# Minibinder design against a SufBD core domain protein

The target is the SUF system FeS cluster assembly SufBD core domain-containing protein from Candidatus Roizmanbacteria.

Target sequence: MKPHFISINGKNNTVVLDKPGRYIIYFSNISGTISCRIEAENVEAYLVGLYDMHKSEKYVVHTEQIHISPHSFSDLFVLSVAQGSSSLAFSGLIRIEKNAQQSHAYQKNQNLILSNDAFVDSRPILEILADDVFCTHGSTSGPISKDQIQYLRMRGLSLKEAEEVSVEGFKQQVYDKLHTLGIDKYVGHK

Starting binder: MFSFSKNSRYWMEVRHRGSSFSIDQDGDKASATLRFANGDELELAFDPDVADEVVDLLTDIVFRAR

Structure prediction before any mutation:
């Protein structure tokens, strides 16, 4: 499938999807609102966010997956790495209007927290006005696995090197997702 | 699926046809509030380890409430 790729770099972004197709909405290290309105059937909307945060960087992001037409799909994947004294406040709305029957809407938020001074606040809101829908949310936040760090250190890596390898492996999930969705070239890699 | 550290705050709300539930997890403490369309509320505390089961139960209740 040939996807439509949309990279977000502004503070207030409304994306209206009024034709069937696959749409990837990508954002990284921005604050603001990203509202995706699904106004056609047979839409596949993928919101993909990457927050690689260092020092005292702080981001506040609000996303909206708004299903207006029936028989469409949306999926949000937001991944963060919080180092130093950085923070992310993520809120995500899934709204399924009464007439948007047989909508599928999903959210997944994964946060890797590498410092006692870093913090992540996650607030999903699911407003489901229709009855015949599929909608879920998942969220995880935590440090790098102690077993993973110990394994890498036993292979000769310093603590810092083991953390760096683990962080890069964690972020690879975003690049792998984009590839699976049909994006042949990286965007936003750093 | 839900898994959280002490350096995070998690709030979730599901609304359906005038009823709703919310989950608030702050560190090791987790609570839920179920709100009915008539304004009645039920509040409960639970072990974060069973959060998935609590969310499933409250979801069933909210989608069955009239």
């Amino acid at each position: 499938m040939k996807p439509h790729f949309i990279s977000i770099n502004g503070k207030n972004n409304t994306v209206v999807l009024d034709k069937p197709g696959r749409y990837i909405i990508y954002f990284s290290n921005i604050s603001g609102t990203i509202s995706c309105r699904i106004e056609a059937e047979n839409v596949e909307a993928y919101l993909v966010g990457l927050y690689d945060m260092h020092k005292s960087e702080k981001y506040v992001v609000h996303t909206e997956q708004i299903h207006i037409s029936p028989h469409s799909f949306s999926d949000l994947f937001v991944l963060s790495v919080a180092q130093g004294s950085s923070s992310l406040a993520f809120s995500g709305l899934i709204r399924i209007e009464k007439n948007a029957q047989q909508s599928h809407a999903y959210q997944k938020n994964q946060n890797l927290i590498l410092s006692n001074d870093a913090f992540v606040d996650s607030r999903p809101i699911l407003e489901i006005l229709a009855d015949d829908v599929f909608c879920t949310h998942g969220s995880t936040s935590g440090p790098i696995s102690k077993d993973q760090i110990q394994y890498l250190r036993m292979r000769g890596l310093s603590l810092k090197e083991a953390e760096e390898v683990s962080v890069e492996g964690f972020k690879q999930q975003v690049y792998d997702k984009l590839h699976t969705l049909g994006i042949d070239k990286y965007v936003g890699h750093k | 699926m839900f898994s959280f550290s002490k350096n995070s705050r998690y709030w979730m709300e599901v609304r359906h046809r005038g009823s709703s539930f919310s989950i608030d997890q702050d560190g090791d403490k987790a609570s839920a509030t179920l709100r009915f369309a008539n304004g009645d509320e039920l509040e409960l505390a639970f072990d974060p380890d069973v959060a998935d089961e609590v969310v499933d139960l409250l979801t069933d209740i909210v989608f069955r409430a009239r």

Nothing here is measured in a lab: every structure and every outcome is a computed prediction.

Step 1. S8I+E13W mutates the starting design, the first baseline. In the binder's first strand, Ser8 grazes target Ile113, Phe119, Val120 and Ser141, while Glu13 pairs through its backbone with target Pro124 and Leu126. All told, the variant is predicted to bind far more weakly and is dropped. Ile8 rests on target Ser141 and Trp13 on Ile125, but binder Met1 and Ser3 lose their hydrogen bonds to target Ser139. Bulk at position 8 may displace the N-terminal loop.

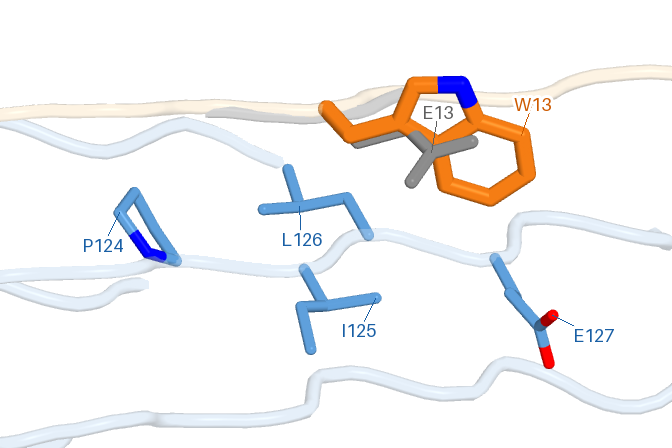
E13W beside target Pro124 to Glu127, with the old side chain gray, the new one orange and the target blue. In every panel, a dashed line is a polar contact in that particular model; the text counts only contacts that most of the models share.

Step 2. F2Y+Y10F changes binder Phe2, which skims target His137 to Ser139, and Tyr10, which lies against target Pro124, His137 and Ser139. The pair likely favors complex formation and becomes the baseline. Tyr2 hydrogen-bonds to target His137 and contacts Gly138, while Phe10 meets target Ser122, Pro124 and Ser139. The added hydroxyl may anchor the loop, though either mutation could be responsible.

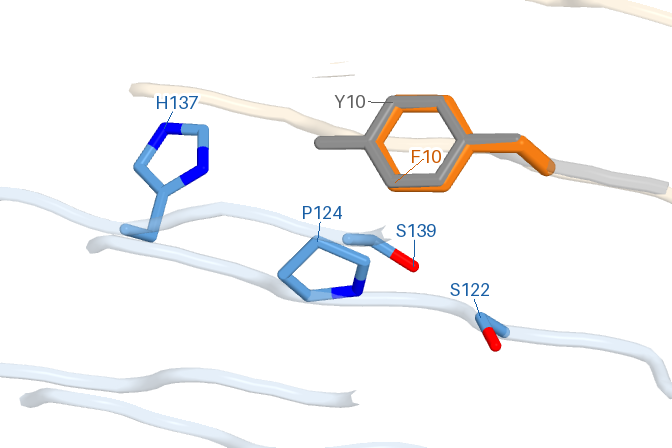
Y10F with target Ser122, Pro124, His137 and Ser139.

Step 3. E13I+V55Q replaces binder Glu13, paired with target Pro124 and Leu126, and Val55, a helix residue without steady target contact. The variant's predicted grip is far looser than before, and the baseline stays. No reliable bound structure emerges, so contacts cannot explain this. Polar Gln55 might disturb the binder's own fold.

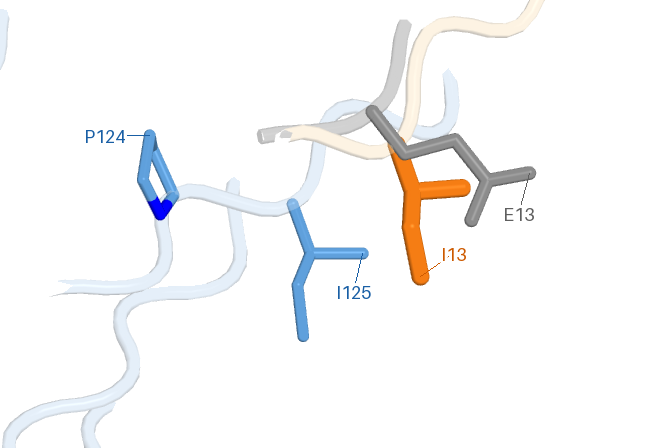
E13I with target Pro124 and Ile125.

Step 4. M1I+Y2Q alters binder Met1, backbone-bonded to target Ser139, and Tyr2, which holds target His137 and Gly138. All told, the variant is expected to bind more weakly and is dropped. Neither new residue keeps steady contact, and binder Ser3 releases target Ser139 to Ser141. The loop may need a more hydrophobic anchor than glutamine.

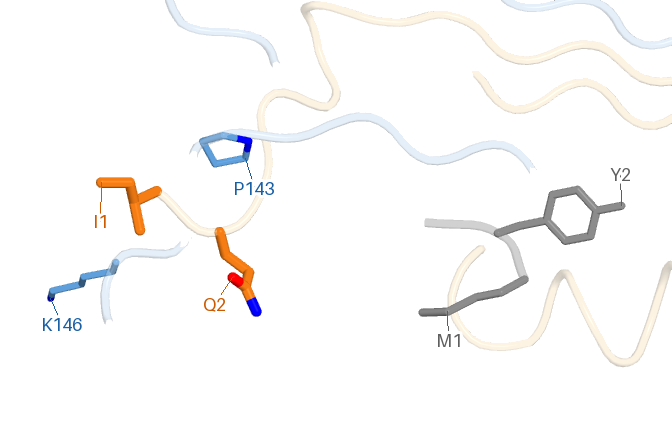
M1I+Y2Q near target Pro143 and Lys146, with the old binder overlaid on the new pose.

Step 5. F4M+S8E changes binder Phe4, resting on target Ser139, and Ser8, which brushes target Ser141 and nearby residues. The pair likely strongly disfavors complex formation and is not kept. Glu8 hydrogen-bonds to target Ser141, but Met4 disengages and binder Tyr2 loses target His137. As in step 1, a larger residue 8 may unsettle the loop.

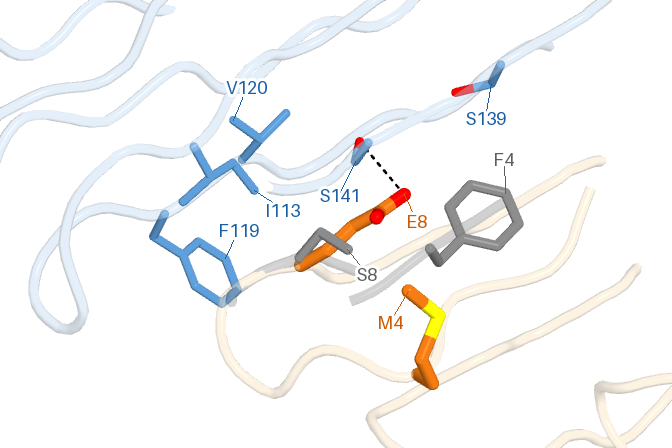
F4M+S8E with target Ile113, Phe119, Val120, Ser139 and Ser141.

Step 6. R9M+F10Q replaces binder Arg9, which runs along target Phe119 to Ser122, and Phe10, seated on target Ser122, Pro124 and Ser139. The modelled grip is much looser, so the baseline stands. The binder cannot be placed with confidence, leaving the cause open; losing the ring over target Pro124 is one possibility.

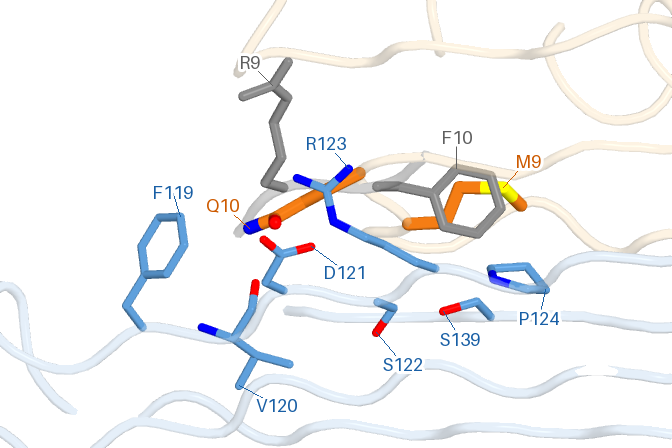
R9M+F10Q overlaid on the baseline pose, with target Phe119 to Pro124 and Ser139.

Step 7. F10H+E13I changes binder Phe10 and Glu13, which meet target Pro124 by packing and backbone pairing respectively. All told, predicted binding is weaker, and the variant is dropped. Ile13 adds contact with target Ile125, but His10 keeps only target Pro124. A smaller, more polar ring probably covers this patch less well.

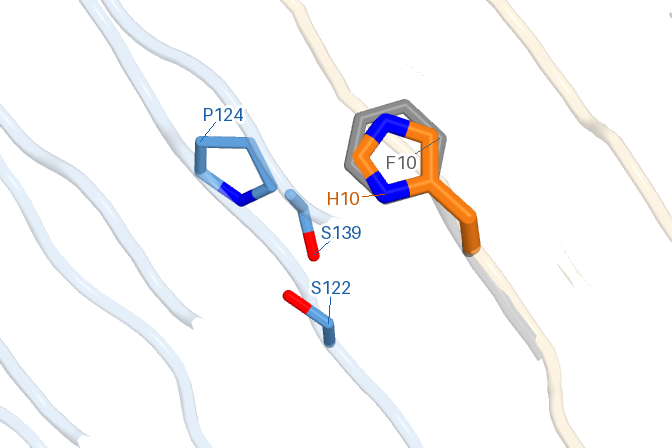
F10H with target Ser122, Pro124 and Ser139.

Step 8. Y2S+H16W replaces binder Tyr2, on target His137 and Gly138, and His16, which hydrogen-bonds to target Asp131 and the Ile128 backbone. The pair likely disfavors complex formation heavily and is discarded. Ser2 has no steady contact, and Trp16 only grazes target Ile128. Serine seems too small and tryptophan too bulky to preserve these two anchors.

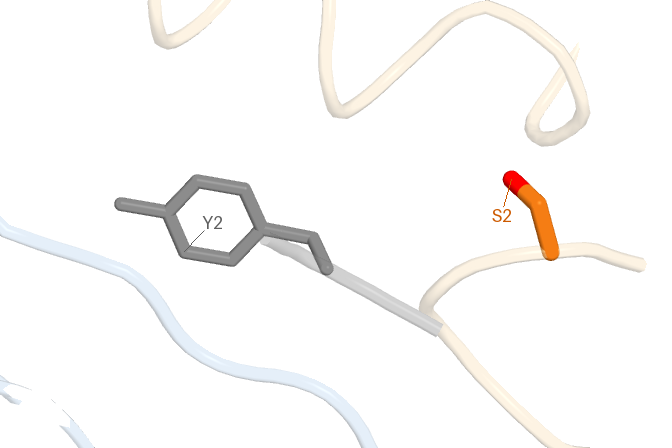
Y2S with the old binder overlaid on the new pose and no target residue near enough to draw.

Step 9. V14R+R17Y alters binder Val14, against target Leu126, and Arg17, salt-bridged to target Asp131. The computed grip is far looser than before, and the baseline stays. Arg14 still touches target Leu126, but Tyr17 shifts to target Leu129 and binder His16 also loses Asp131. The broken salt bridge and a charge beside leucine are both plausible costs.

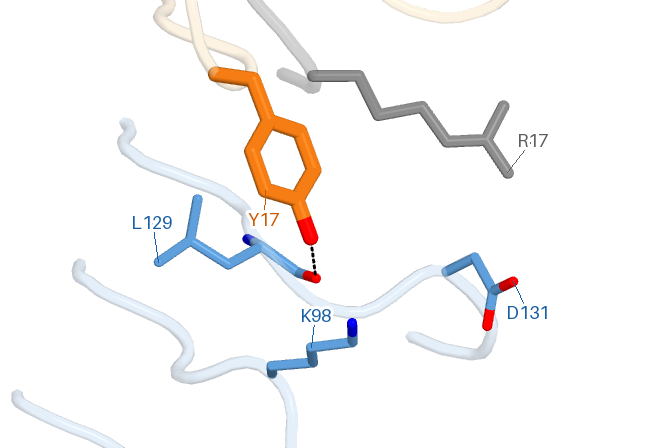
R17Y with target Lys98, Leu129 and Asp131.

Step 10. S3Q+R15E changes binder Ser3, backbone-paired with target Ser139 and Ser141, and Arg15, which pairs with target Leu126 and Ile128 and salt-bridges Glu127. All told, the variant is predicted to bind far more weakly and is dropped. Its placement is uncertain, but repulsion between binder Glu15 and target Glu127 is a reasonable guess.

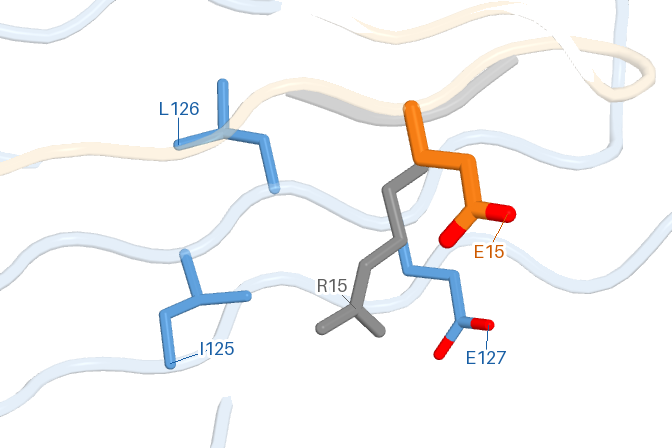
R15E overlaid on the baseline pose, with target Ile125, Leu126 and Glu127.

Step 11. F10M+E13K replaces the binder's Phe10 ring over target Ser122, Pro124 and Ser139, along with backbone-paired Glu13. The pair likely disfavors complex formation and is not kept. Lys13 preserves the pairing, whereas Met10 only skims target Ser122 and Pro124. A flexible chain appears to substitute poorly for a flat ring.

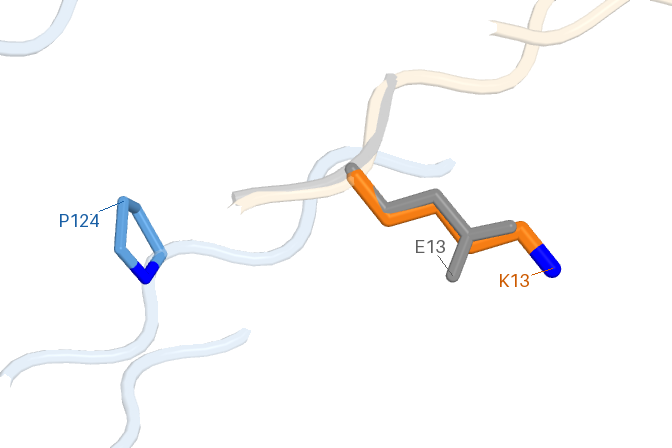
E13K with target Pro124.

Step 12. S3N+N7L alters binder Ser3, alongside target Ser139 to Ser141, and Asn7, a loop residue whose side chain hydrogen-bonds to the backbone of target Asn116 and Ala118. The predicted grip is looser, so the baseline stands. Asn3 keeps serine's contacts, and Leu7 still touches target Ile113 and Asn116. Leucine cannot make the amide's hydrogen bonds, which probably contributes.

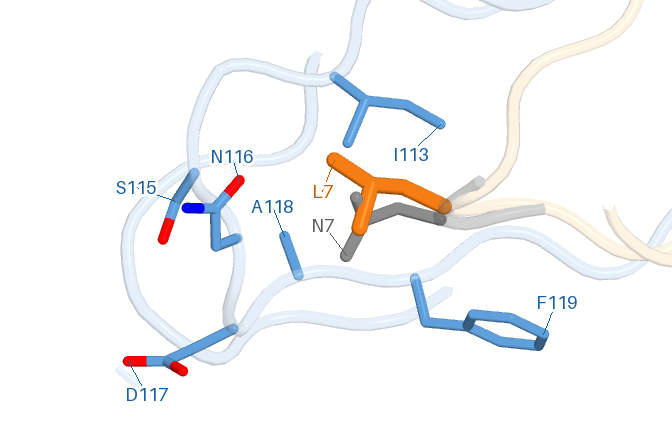
N7L with target Ile113 and Ser115 to Phe119.

Step 13. E13H+F63L changes binder Glu13, paired with target Pro124 and Leu126, and Phe63, which reaches from the helix to target Ile128. All told, the variant is expected to bind about the same, and the baseline stays. Both new residues keep those contacts, suggesting that position 13 works mainly through its backbone and that leucine is hydrophobic enough at 63.

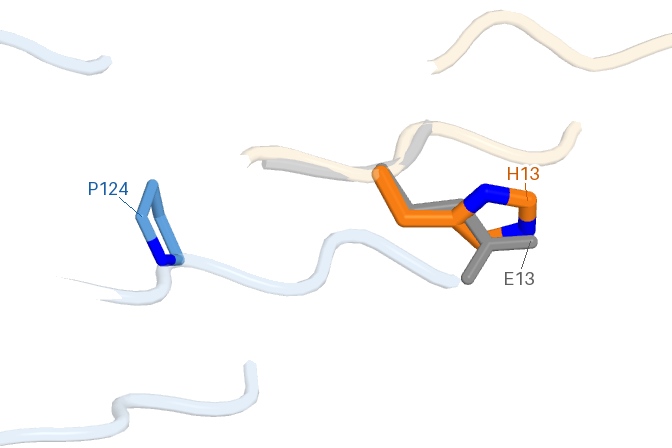
E13H with target Pro124.

Step 14. H16N+R17E replaces binder His16 and Arg17, which both hold target Asp131. The pair likely strongly disfavors complex formation and is dropped. Asn16 retains the hydrogen bond to the target Ile128 backbone, while Glu17 merely brushes target Lys98 and Leu129. Neither engages Asp131, which probably repels the new carboxylate.

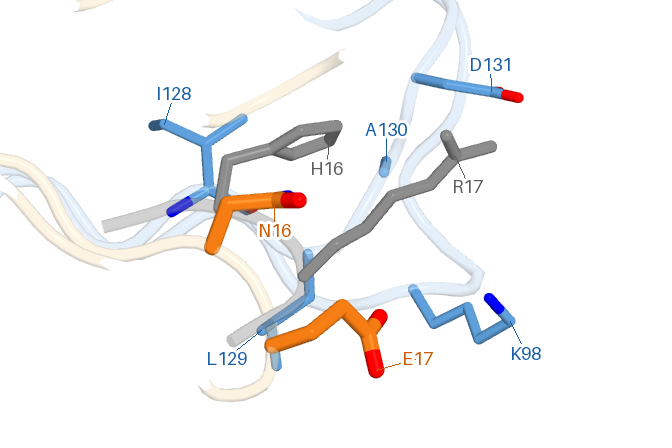
H16N+R17E with target Lys98 and Ile128 to Asp131.

Step 15. Y2L+E13K changes binder Tyr2, hydrogen-bonded to target His137, and backbone-paired Glu13. The modelled grip is hardly tighter or looser than before, so the baseline stands. Leu2 lies against target His137 and Ser139, and Lys13 keeps its pairing. Hydrophobic packing at position 2 can apparently stand in for tyrosine's hydrogen bonds.

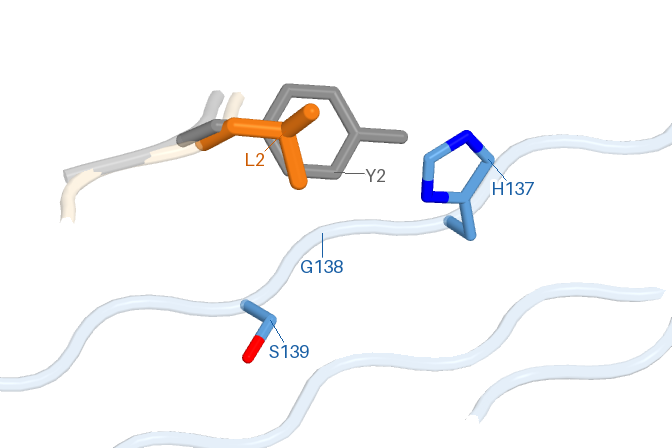
Y2L with target His137, Gly138 and Ser139.

Step 16. N7G+W11K replaces binder Asn7, bonded to target Asn116, Ala118 and Val120, and Trp11, which pairs with target Ser122 and leans on Arg123. All told, predicted binding is far weaker, and the variant is discarded. There is no dependable structure to explain this, though losing the Asn7 amide would fit step 12.

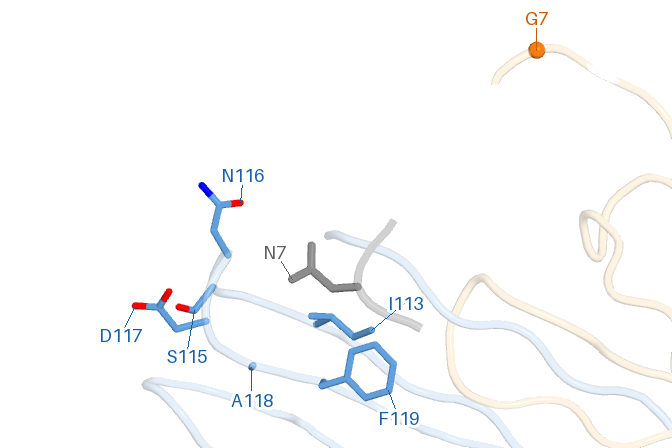
N7G overlaid on the baseline pose, with target Ile113 and Ser115 to Phe119.

Step 17. W11R+S31T changes binder Trp11, against target Arg123, and Ser31, a third-strand residue without steady target contact. The pair likely favors complex formation and becomes the baseline. Arg11 keeps tryptophan's contacts and adds a salt bridge to target Asp121, which may outweigh the like charge of nearby Arg123. Thr31 makes no steady contact, but its contribution is not tested separately.

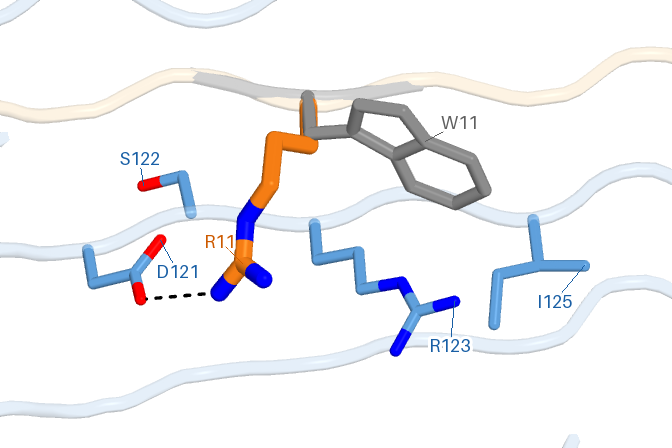
W11R with target Asp121, Ser122, Arg123 and Ile125.

The best design carries F2Y+Y10F+W11R+S31T. Its interface is confidently modelled, and it is predicted to bind far better than the starting design.

Final binder: MYSFSKNSRFRMEVRHRGSSFSIDQDGDKATATLRFANGDELELAFDPDVADEVVDLLTDIVFRAR

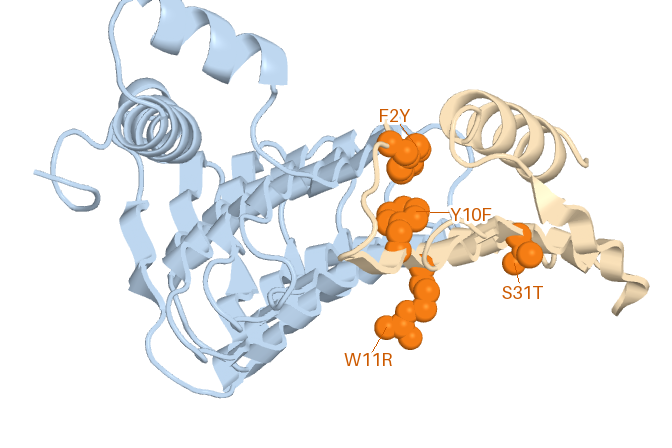
The final complex, with the target pale blue, the binder pale orange and the side chains that differ from the start as orange spheres.

The predictions favor a binder whose residues 7 to 15 pair through the backbone with target Val120 to Ile128, while its N-terminal loop follows target His137 to Ser141. On the binder, they favor an amide at 7 for the target's Asn116 loop, phenylalanine at 10 over target Pro124, and tyrosine or leucine at 2 against target His137. The target's acids each have partners: Arg11 for Asp121, Arg15 for Glu127, and His16 with Arg17 for Asp131. Binder position 13 appears to tolerate histidine or lysine, and 63 leucine.

Because mutations come in pairs, what to avoid is inferred. The predictions disfavor binders with a larger residue at 8, serine or glutamine at 2, histidine, glutamine or methionine at 10, an acid at 15 or 17, or side chains that give up the hydrogen bonds of Asn7 or His16.